Interviewer: We start with a 91-residue minibinder against a Zn-dependent protease from Verrucomicrobiota.

The target sequence is: MPARPSFEKLHALARAEVEATLADLPPDLREKARALPVTYEPCPTPEMVDDHIAPDTLGLFCGEALNDPPSLHPIPNQILLFLEPLWDFAGSDEEIYLDEIHTTYLHELGHYFGLDEDDLAERDLD

The starting binder is: MRRMSDEELLAFRKAHRTIYIVYKKYGKEFSPELREAVERAFEISKRLRKTFFIADLEDVEEFYKIFLKVLPFLAEKDPEAFRRVIEELAQ

Folding the sequences together gives this model.
């Protein structure tokens, strides 16, 4: 098995892919996505694992979706990407790793956006 | 249409990864029918990404029918890779 690239390399690749994905979004969604921080971690922290997040989790949306009512205990909105699990899932193939970064980011944005079928139709996404 | 759960997305990711790897390695050996099916699977994947994985049931069903067509091809062409795919699905 080839050695995993350094976290710095994995992070640079992920950051570039997230930026490319963001640029391809419809403009109104891009502006909303731009306001949502993306945090890159090597893997889930011990605290997250103690809180029942699987250690091989690929990504996670934290916070309140755009149209949800405010909760009694608001938490900071962010997307977490777990780069070592993503690289392992990709089987040490950089092209697949970038594709999985793209997929994970979009799926977590979907949690934040909370779009329905009418929202998709308004943007010619259906 | 409805949003794919995390569990559904993980299953989709595994199947898509298999189709992609088989296409990269053995795509020149596909029959015309299998090639057309795999290309449709890639078009479904593009659609799902555009909708943030808010999925039409018929698209998901067609995607998995295509995945199931890829498996016999893989079993014949690369039995070791086929075994690894099956072992992963059983987890």
């Amino acid at each position: 098995m080839p050695a995993r690239p350094s976290f710095e390399k994995l992070h640079a690749l992920a950051r570039a892919e997230v930026e490319a994905t963001l640029a391809d979004l419809p403009p109104d969604l891009r502006e909303k996505a731009r306001a949502l921080p993306v945090t890159y971690e090597p893997c889930p922290t011990p605290e997250m694992v103690d809180d029942h997040i699987a250690p091989d989790t690929l990504g996670l949306f934290c916070g309140e979706a755009l149209n949800d009512p405010p909760s009694l205990h608001p938490i900071p909105n962010q997307i977490l990407l777990f780069l070592e699990p993503l690289w392992d899932f990709a089987g040490s193939d950089e092209e697949i790793y970038l594709d999985e970064i793209h997929t994970t980011y979009l799926h977590e944005l979907g949690h934040y956006f909370g779009l329905d079928e009418d929202d998709l139709a308004e943007r010619d996404l259906d | 249409m409805r949003r794919m759960s995390d569990e559904e997305l993980l299953a989709f990711r595994k199947a898509h990864r298999t189709i992609y790897i088989v296409y990269k390695k053995y795509g020149k050996e596909f029959s015309p029918e299998l090639r057309e099916a795999v290309e449709r699977a890639f078009e479904i994947s593009k659609r799902l990404r555009k909708t943030f994985f808010i999925a039409d049931l018929e698209d998901v069903e067609e995607f998995y029918k295509i995945f199931l067509k890829v498996l016999p091809f893989l079993a014949e062409k690369d039995p070791e890779a086929f075994r690894r795919v099956i072992e992963e699905l059983a987890q």

How does it sit?

Designer: The binder's first helix runs along the target's Phe89, Ile96, Thr103 and His107. Its second helix reaches target Asp99 and Leu120, and the following loop sets binder Phe52, Phe53 and Ile54 against a largely hydrophobic surface. All structures here are predicted, and every binding outcome is computed from them rather than measured.

Interviewer: Each round makes a mutation in the reference, the best binder so far. Does p.Thr51Glu hurt binding?

Designer: Yes, badly, the prediction says. Thr51, in the binder's second helix, rests against target Leu120. A charge may be unwelcome beside that leucine, but the variant cannot be placed reliably, so its contacts are unknown.

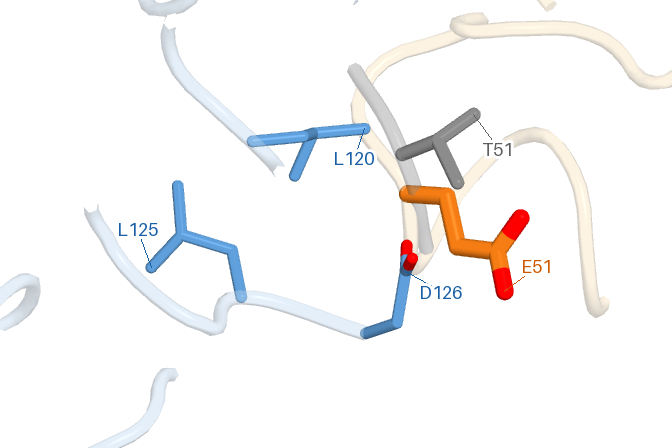
The p.Thr51Glu site with target Leu120, Leu125 and Asp126; close-ups show the old side chain in gray, the new in orange and target residues in blue. These views use one predicted model apiece and draw its polar contacts as dashes; the text goes by what most predictions agree on, which may be fewer bonds.

Interviewer: How do you rate p.Arg49Lys, in the same helix?

Designer: Highly beneficial, most likely, and it becomes the reference. Lysine keeps arginine's salt bridge to target Asp99 and its contact with His102 and Leu106, giving up a hydrogen bond to Thr103. Binder Arg13 also gains a bond to target Glu100's backbone. The slimmer cation may simply fit better.

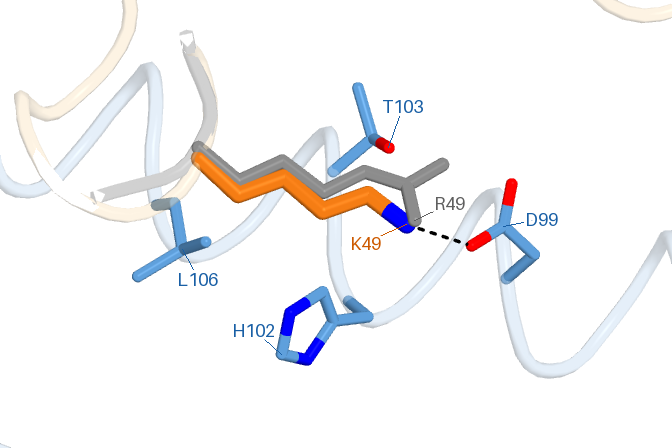
The p.Arg49Lys site with target Asp99, His102, Thr103 and Leu106.

Interviewer: Does the p.Phe53Asn variant hold on as well as before?

Designer: No, its predicted hold is much weaker. The loop phenylalanine lies against target Thr103 and His107, whereas asparagine only hydrogen-bonds to His107. Other contacts shift, with binder Arg13 losing its new backbone bond. A small amide seems a poor substitute for the ring's broad surface.

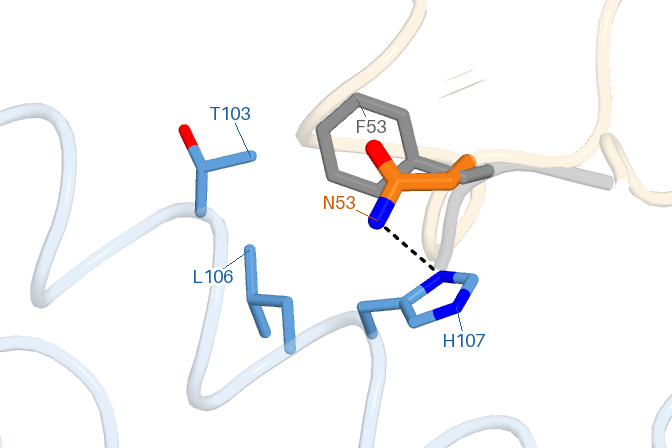
The p.Phe53Asn site with target Thr103, Leu106 and His107.

Interviewer: Does p.Phe52Asn sacrifice binding strength?

Designer: Yes, a great deal in the model. Phe52 nestles in a hydrophobic pocket that includes target Leu25, Leu29, Leu106, Leu109, Phe113 and Leu115. The variant has no dependable pose, but a small polar residue would presumably leave that pocket unfilled.

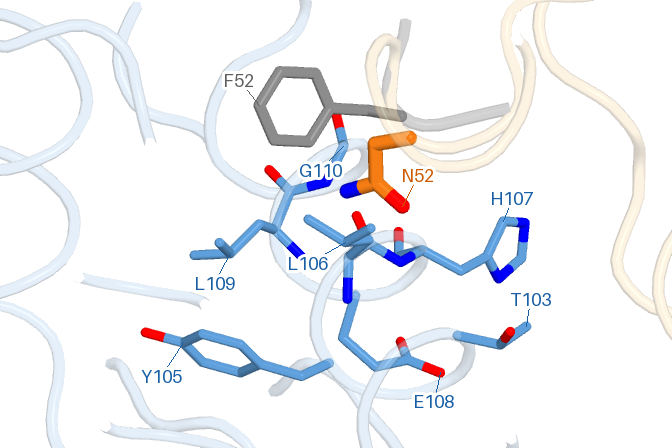
The p.Phe52Asn variant overlaid on the reference's pose, with target Thr103 and Tyr105 through Gly110.

Interviewer: Is p.Ile54Val positive, negative or null for affinity?

Designer: Negative, most likely. The loop isoleucine spans target Leu115 and Leu120, while valine, a carbon shorter, reaches only Leu120. That lost contact may be the cost in this reference.

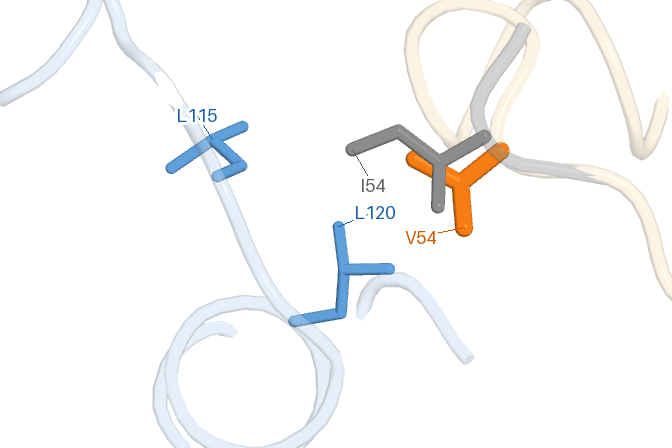
The p.Ile54Val site with target Leu115 and Leu120.

Interviewer: Does p.Thr51Tyr hurt binding?

Designer: Yes, it is predicted to. Tyrosine keeps threonine's contact with target Leu120, extends to Leu125 and hydrogen-bonds to Asp126, and binder Lys50 joins in against those last residues. The added contacts don't explain the decline.

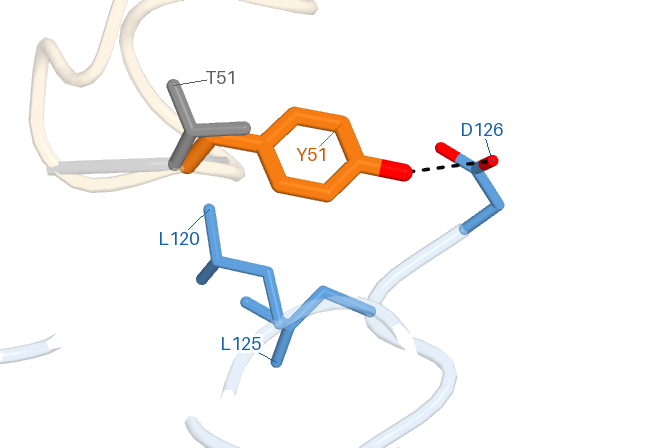
The p.Thr51Tyr site with target Leu120, Leu125 and Asp126.

Interviewer: What is your rating for p.Met1Lys?

Designer: Neutral, most likely, so the reference stays. At the binder's tip, lysine leans against target Glu117 as methionine does, but the backbone hydrogen bond there disappears, as do a couple elsewhere. No salt bridge forms, despite the opposite charges.

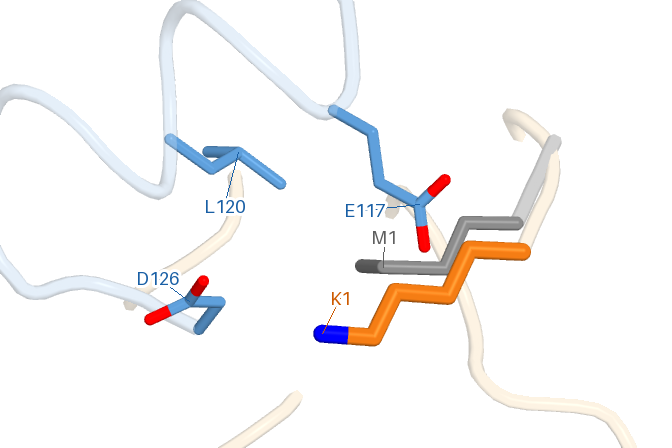
The p.Met1Lys site with target Glu117, Leu120 and Asp126.

Interviewer: With p.Arg3Leu, does the binder grip as well?

Designer: No, the modelled grip is weaker. Arg3, in the N-terminal loop, hydrogen-bonds to the backbone of target Gly110. Leucine instead lies against His107, Gly110 and His111, while binder Lys49 slips off target His102. The new contact apparently doesn't repay those losses.

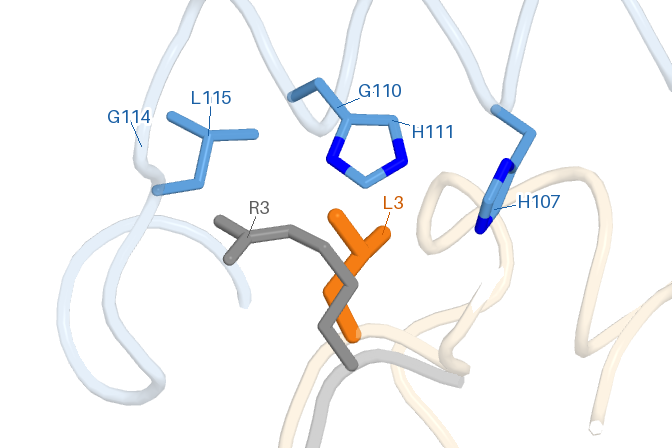
The p.Arg3Leu site with target His107, Gly110, His111, Gly114 and Leu115.

Interviewer: Does p.Met4Phe cost any strength?

Designer: No, predicted strength is preserved, though without a gain to carry forward. This loop residue bonds to target His107 through its backbone, which either amino acid can supply.

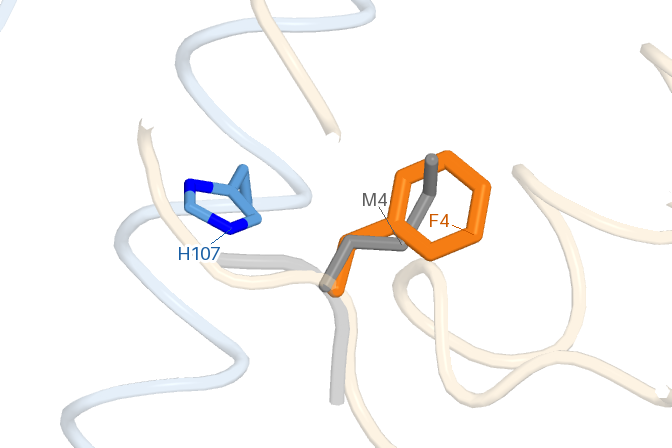
The p.Met4Phe site with target His107.

Interviewer: For affinity, is p.Tyr20Gln positive, negative or null?

Designer: Positive, most likely, making it the new reference. In the first helix, glutamine stays against target Ile96 but moves the hydrogen bond from Glu95 to Asp99. Binder Asp6 gains a bond to target His107, while binder Met4 loses one and binder Arg17 and Ile21 leave target Ile96. The flexible amide may suit this acidic patch better.

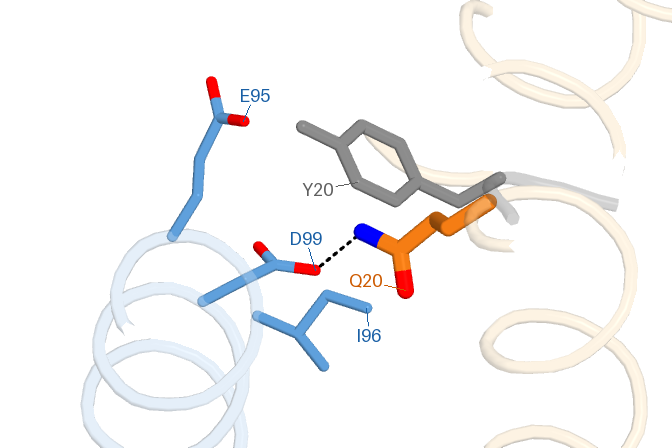
The p.Tyr20Gln site with target Glu95, Ile96 and Asp99.

Interviewer: Does p.Arg3Tyr harm binding?

Designer: Yes, severely, by prediction. In this reference, arginine bonds to the backbones of target Gly110 and Leu115. Tyrosine instead hydrogen-bonds to His107 and touches Leu115 and Asp116, while binder Met1, Lys49 and Thr51 each lose a contact. Accommodating its hydroxyl may pull the interface out of place.

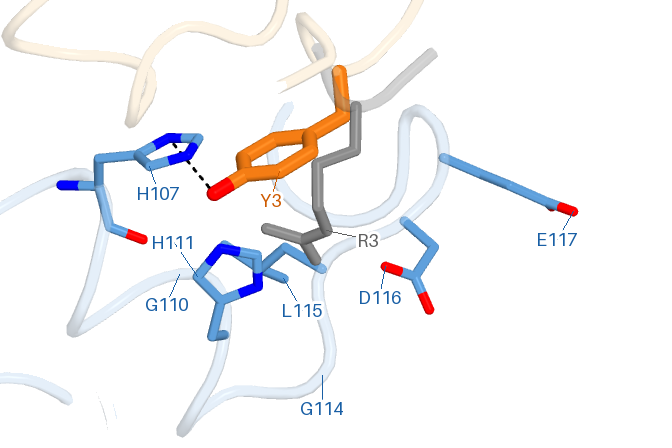
The p.Arg3Tyr site with target His107, Gly110, His111 and Gly114 through Glu117.

Interviewer: How do you rate p.Ile54Val on the current reference?

Designer: Neutral, most likely, and isoleucine stays. Valine again keeps target Leu120 and loses Leu115. The contacts don't explain why that is tolerated now, and they caution against blaming Leu115 alone for the earlier drop.

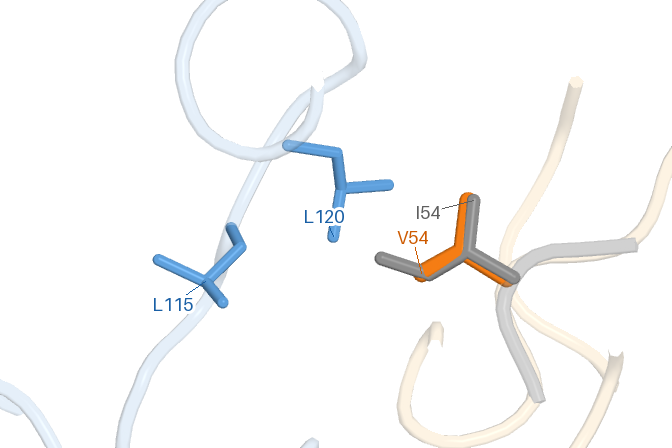
The p.Ile54Val site with target Leu115 and Leu120.

Interviewer: Does the p.Met1Thr variant keep its hold?

Designer: No, it is expected to hold less well. Threonine adds a hydrogen bond to methionine's contact with target Glu117, but binder Arg3 loses its bond to target Gly110. The short, branched residue may reposition the terminal loop.

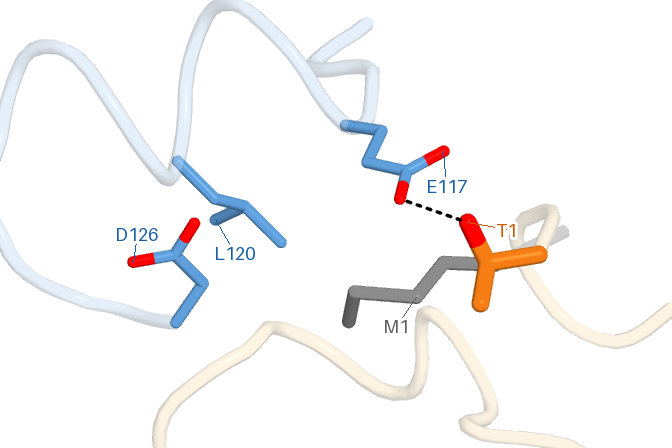
The p.Met1Thr site with target Glu117, Leu120 and Asp126.

Interviewer: Is strength sacrificed with p.Phe53Gln?

Designer: Yes, the computed loss is large. Glutamine retains the ring's contact with target His107 but not Thr103, and binder Lys49 loses target Leu106. As with asparagine, an amide seems unable to cover this stretch of target helix.

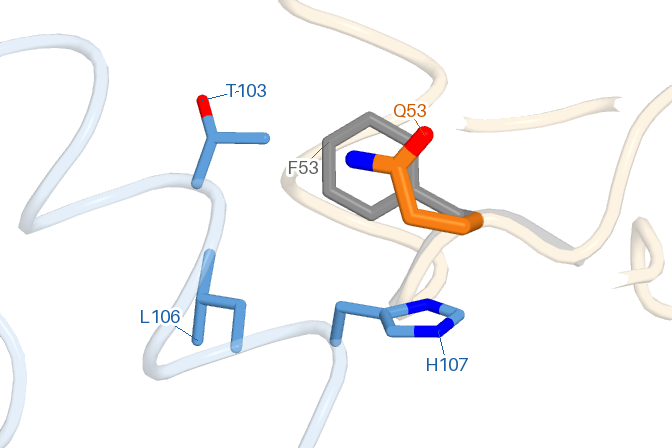
The p.Phe53Gln site with target Thr103, Leu106 and His107.

Interviewer: Would you call p.Arg3Phe positive, negative or null?

Designer: Positive for predicted affinity, and it becomes the reference. Phenylalanine trades arginine's bonds to the target backbone for contact with His107, Gly110 and His111. Among the shifts elsewhere, binder Leu9 gains target Thr103 and binder Phe53 gains target Leu106. Leucine touches the same residues yet fares worse, albeit in an earlier reference. Perhaps a flat ring without tyrosine's hydroxyl best fits the surface that glycine leaves open.

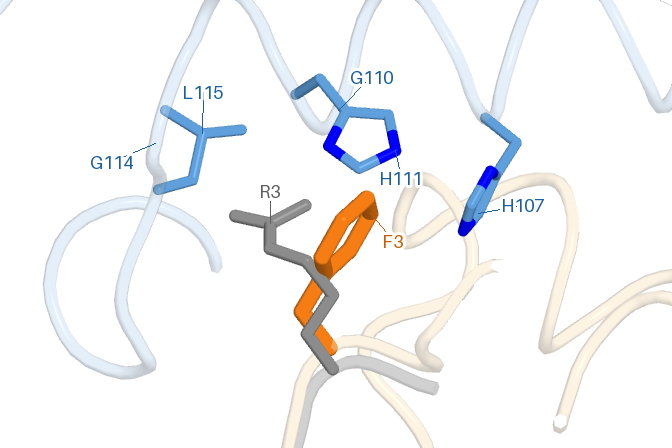
The p.Arg3Phe site with target His107, Gly110, His111, Gly114 and Leu115.

Interviewer: Does p.Arg13Asn hurt binding?

Designer: Yes, the model shows a steep drop. From the first helix, arginine forms a salt bridge with target Glu100, hydrogen-bonds to its backbone and to Thr104, and lies against Leu58 and Phe89. Asparagine keeps only Phe89, and binder Leu9, Phe53 and Ile54 lose contacts too. It probably lacks both the reach and the charge.

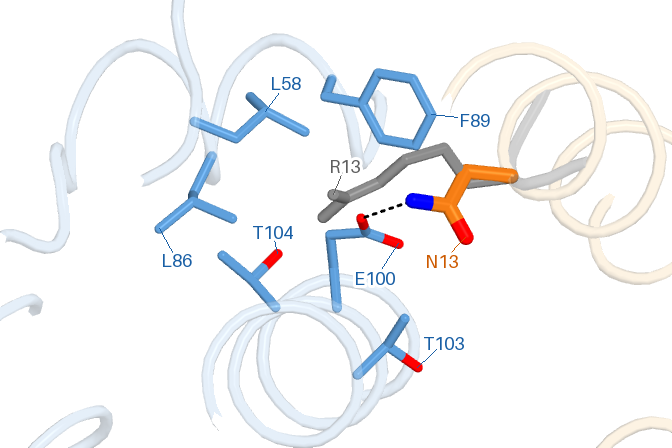
The p.Arg13Asn site with target Leu58, Leu86, Phe89, Glu100, Thr103 and Thr104.

Interviewer: Which design comes out best overall?

Designer: The one carrying p.Arg49Lys, p.Tyr20Gln and p.Arg3Phe. It has a confidently modelled interface and is predicted to bind far better than the start.

Its sequence is: MRFMSDEELLAFRKAHRTIQIVYKKYGKEFSPELREAVERAFEISKRLKKTFFIADLEDVEEFYKIFLKVLPFLAEKDPEAFRRVIEELAQ

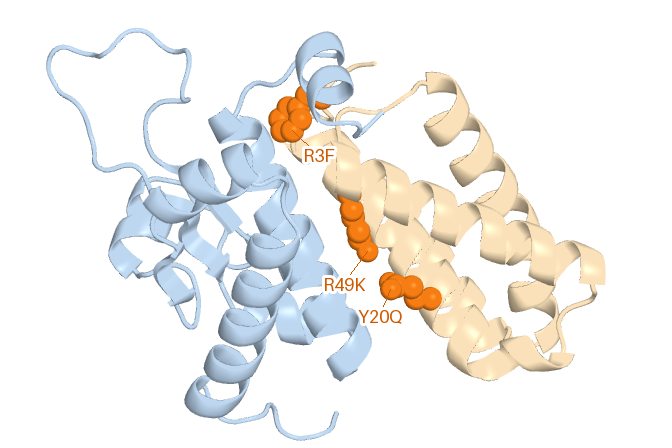
The final complex, with the target in pale blue, the binder in pale orange and side chains that differ from the start as orange spheres.

Interviewer: What does this target want from a binder?

Designer: The predictions favor a hydrophobic loop backed by well-placed positive charges. Binder Phe52 fills the target's leucine-rich pocket, Phe53 covers target Thr103 and His107, and Arg13 reaches target Glu100. Replacing any of them with an amide is predicted to be very costly.

Near target Asp99, they prefer lysine at binder position 49 and glutamine at 20. At position 3, beside the target's histidines, they favor phenylalanine over arginine, and disfavor leucine and tyrosine. Threonine at 51 beats glutamate and tyrosine, isoleucine is the safer choice at 54, and position 4 accepts methionine or phenylalanine. Position 1 tolerates lysine but suffers with threonine. Avoid chasing extra hydrogen bonds for their own sake, since several variants gain one and still lose predicted affinity.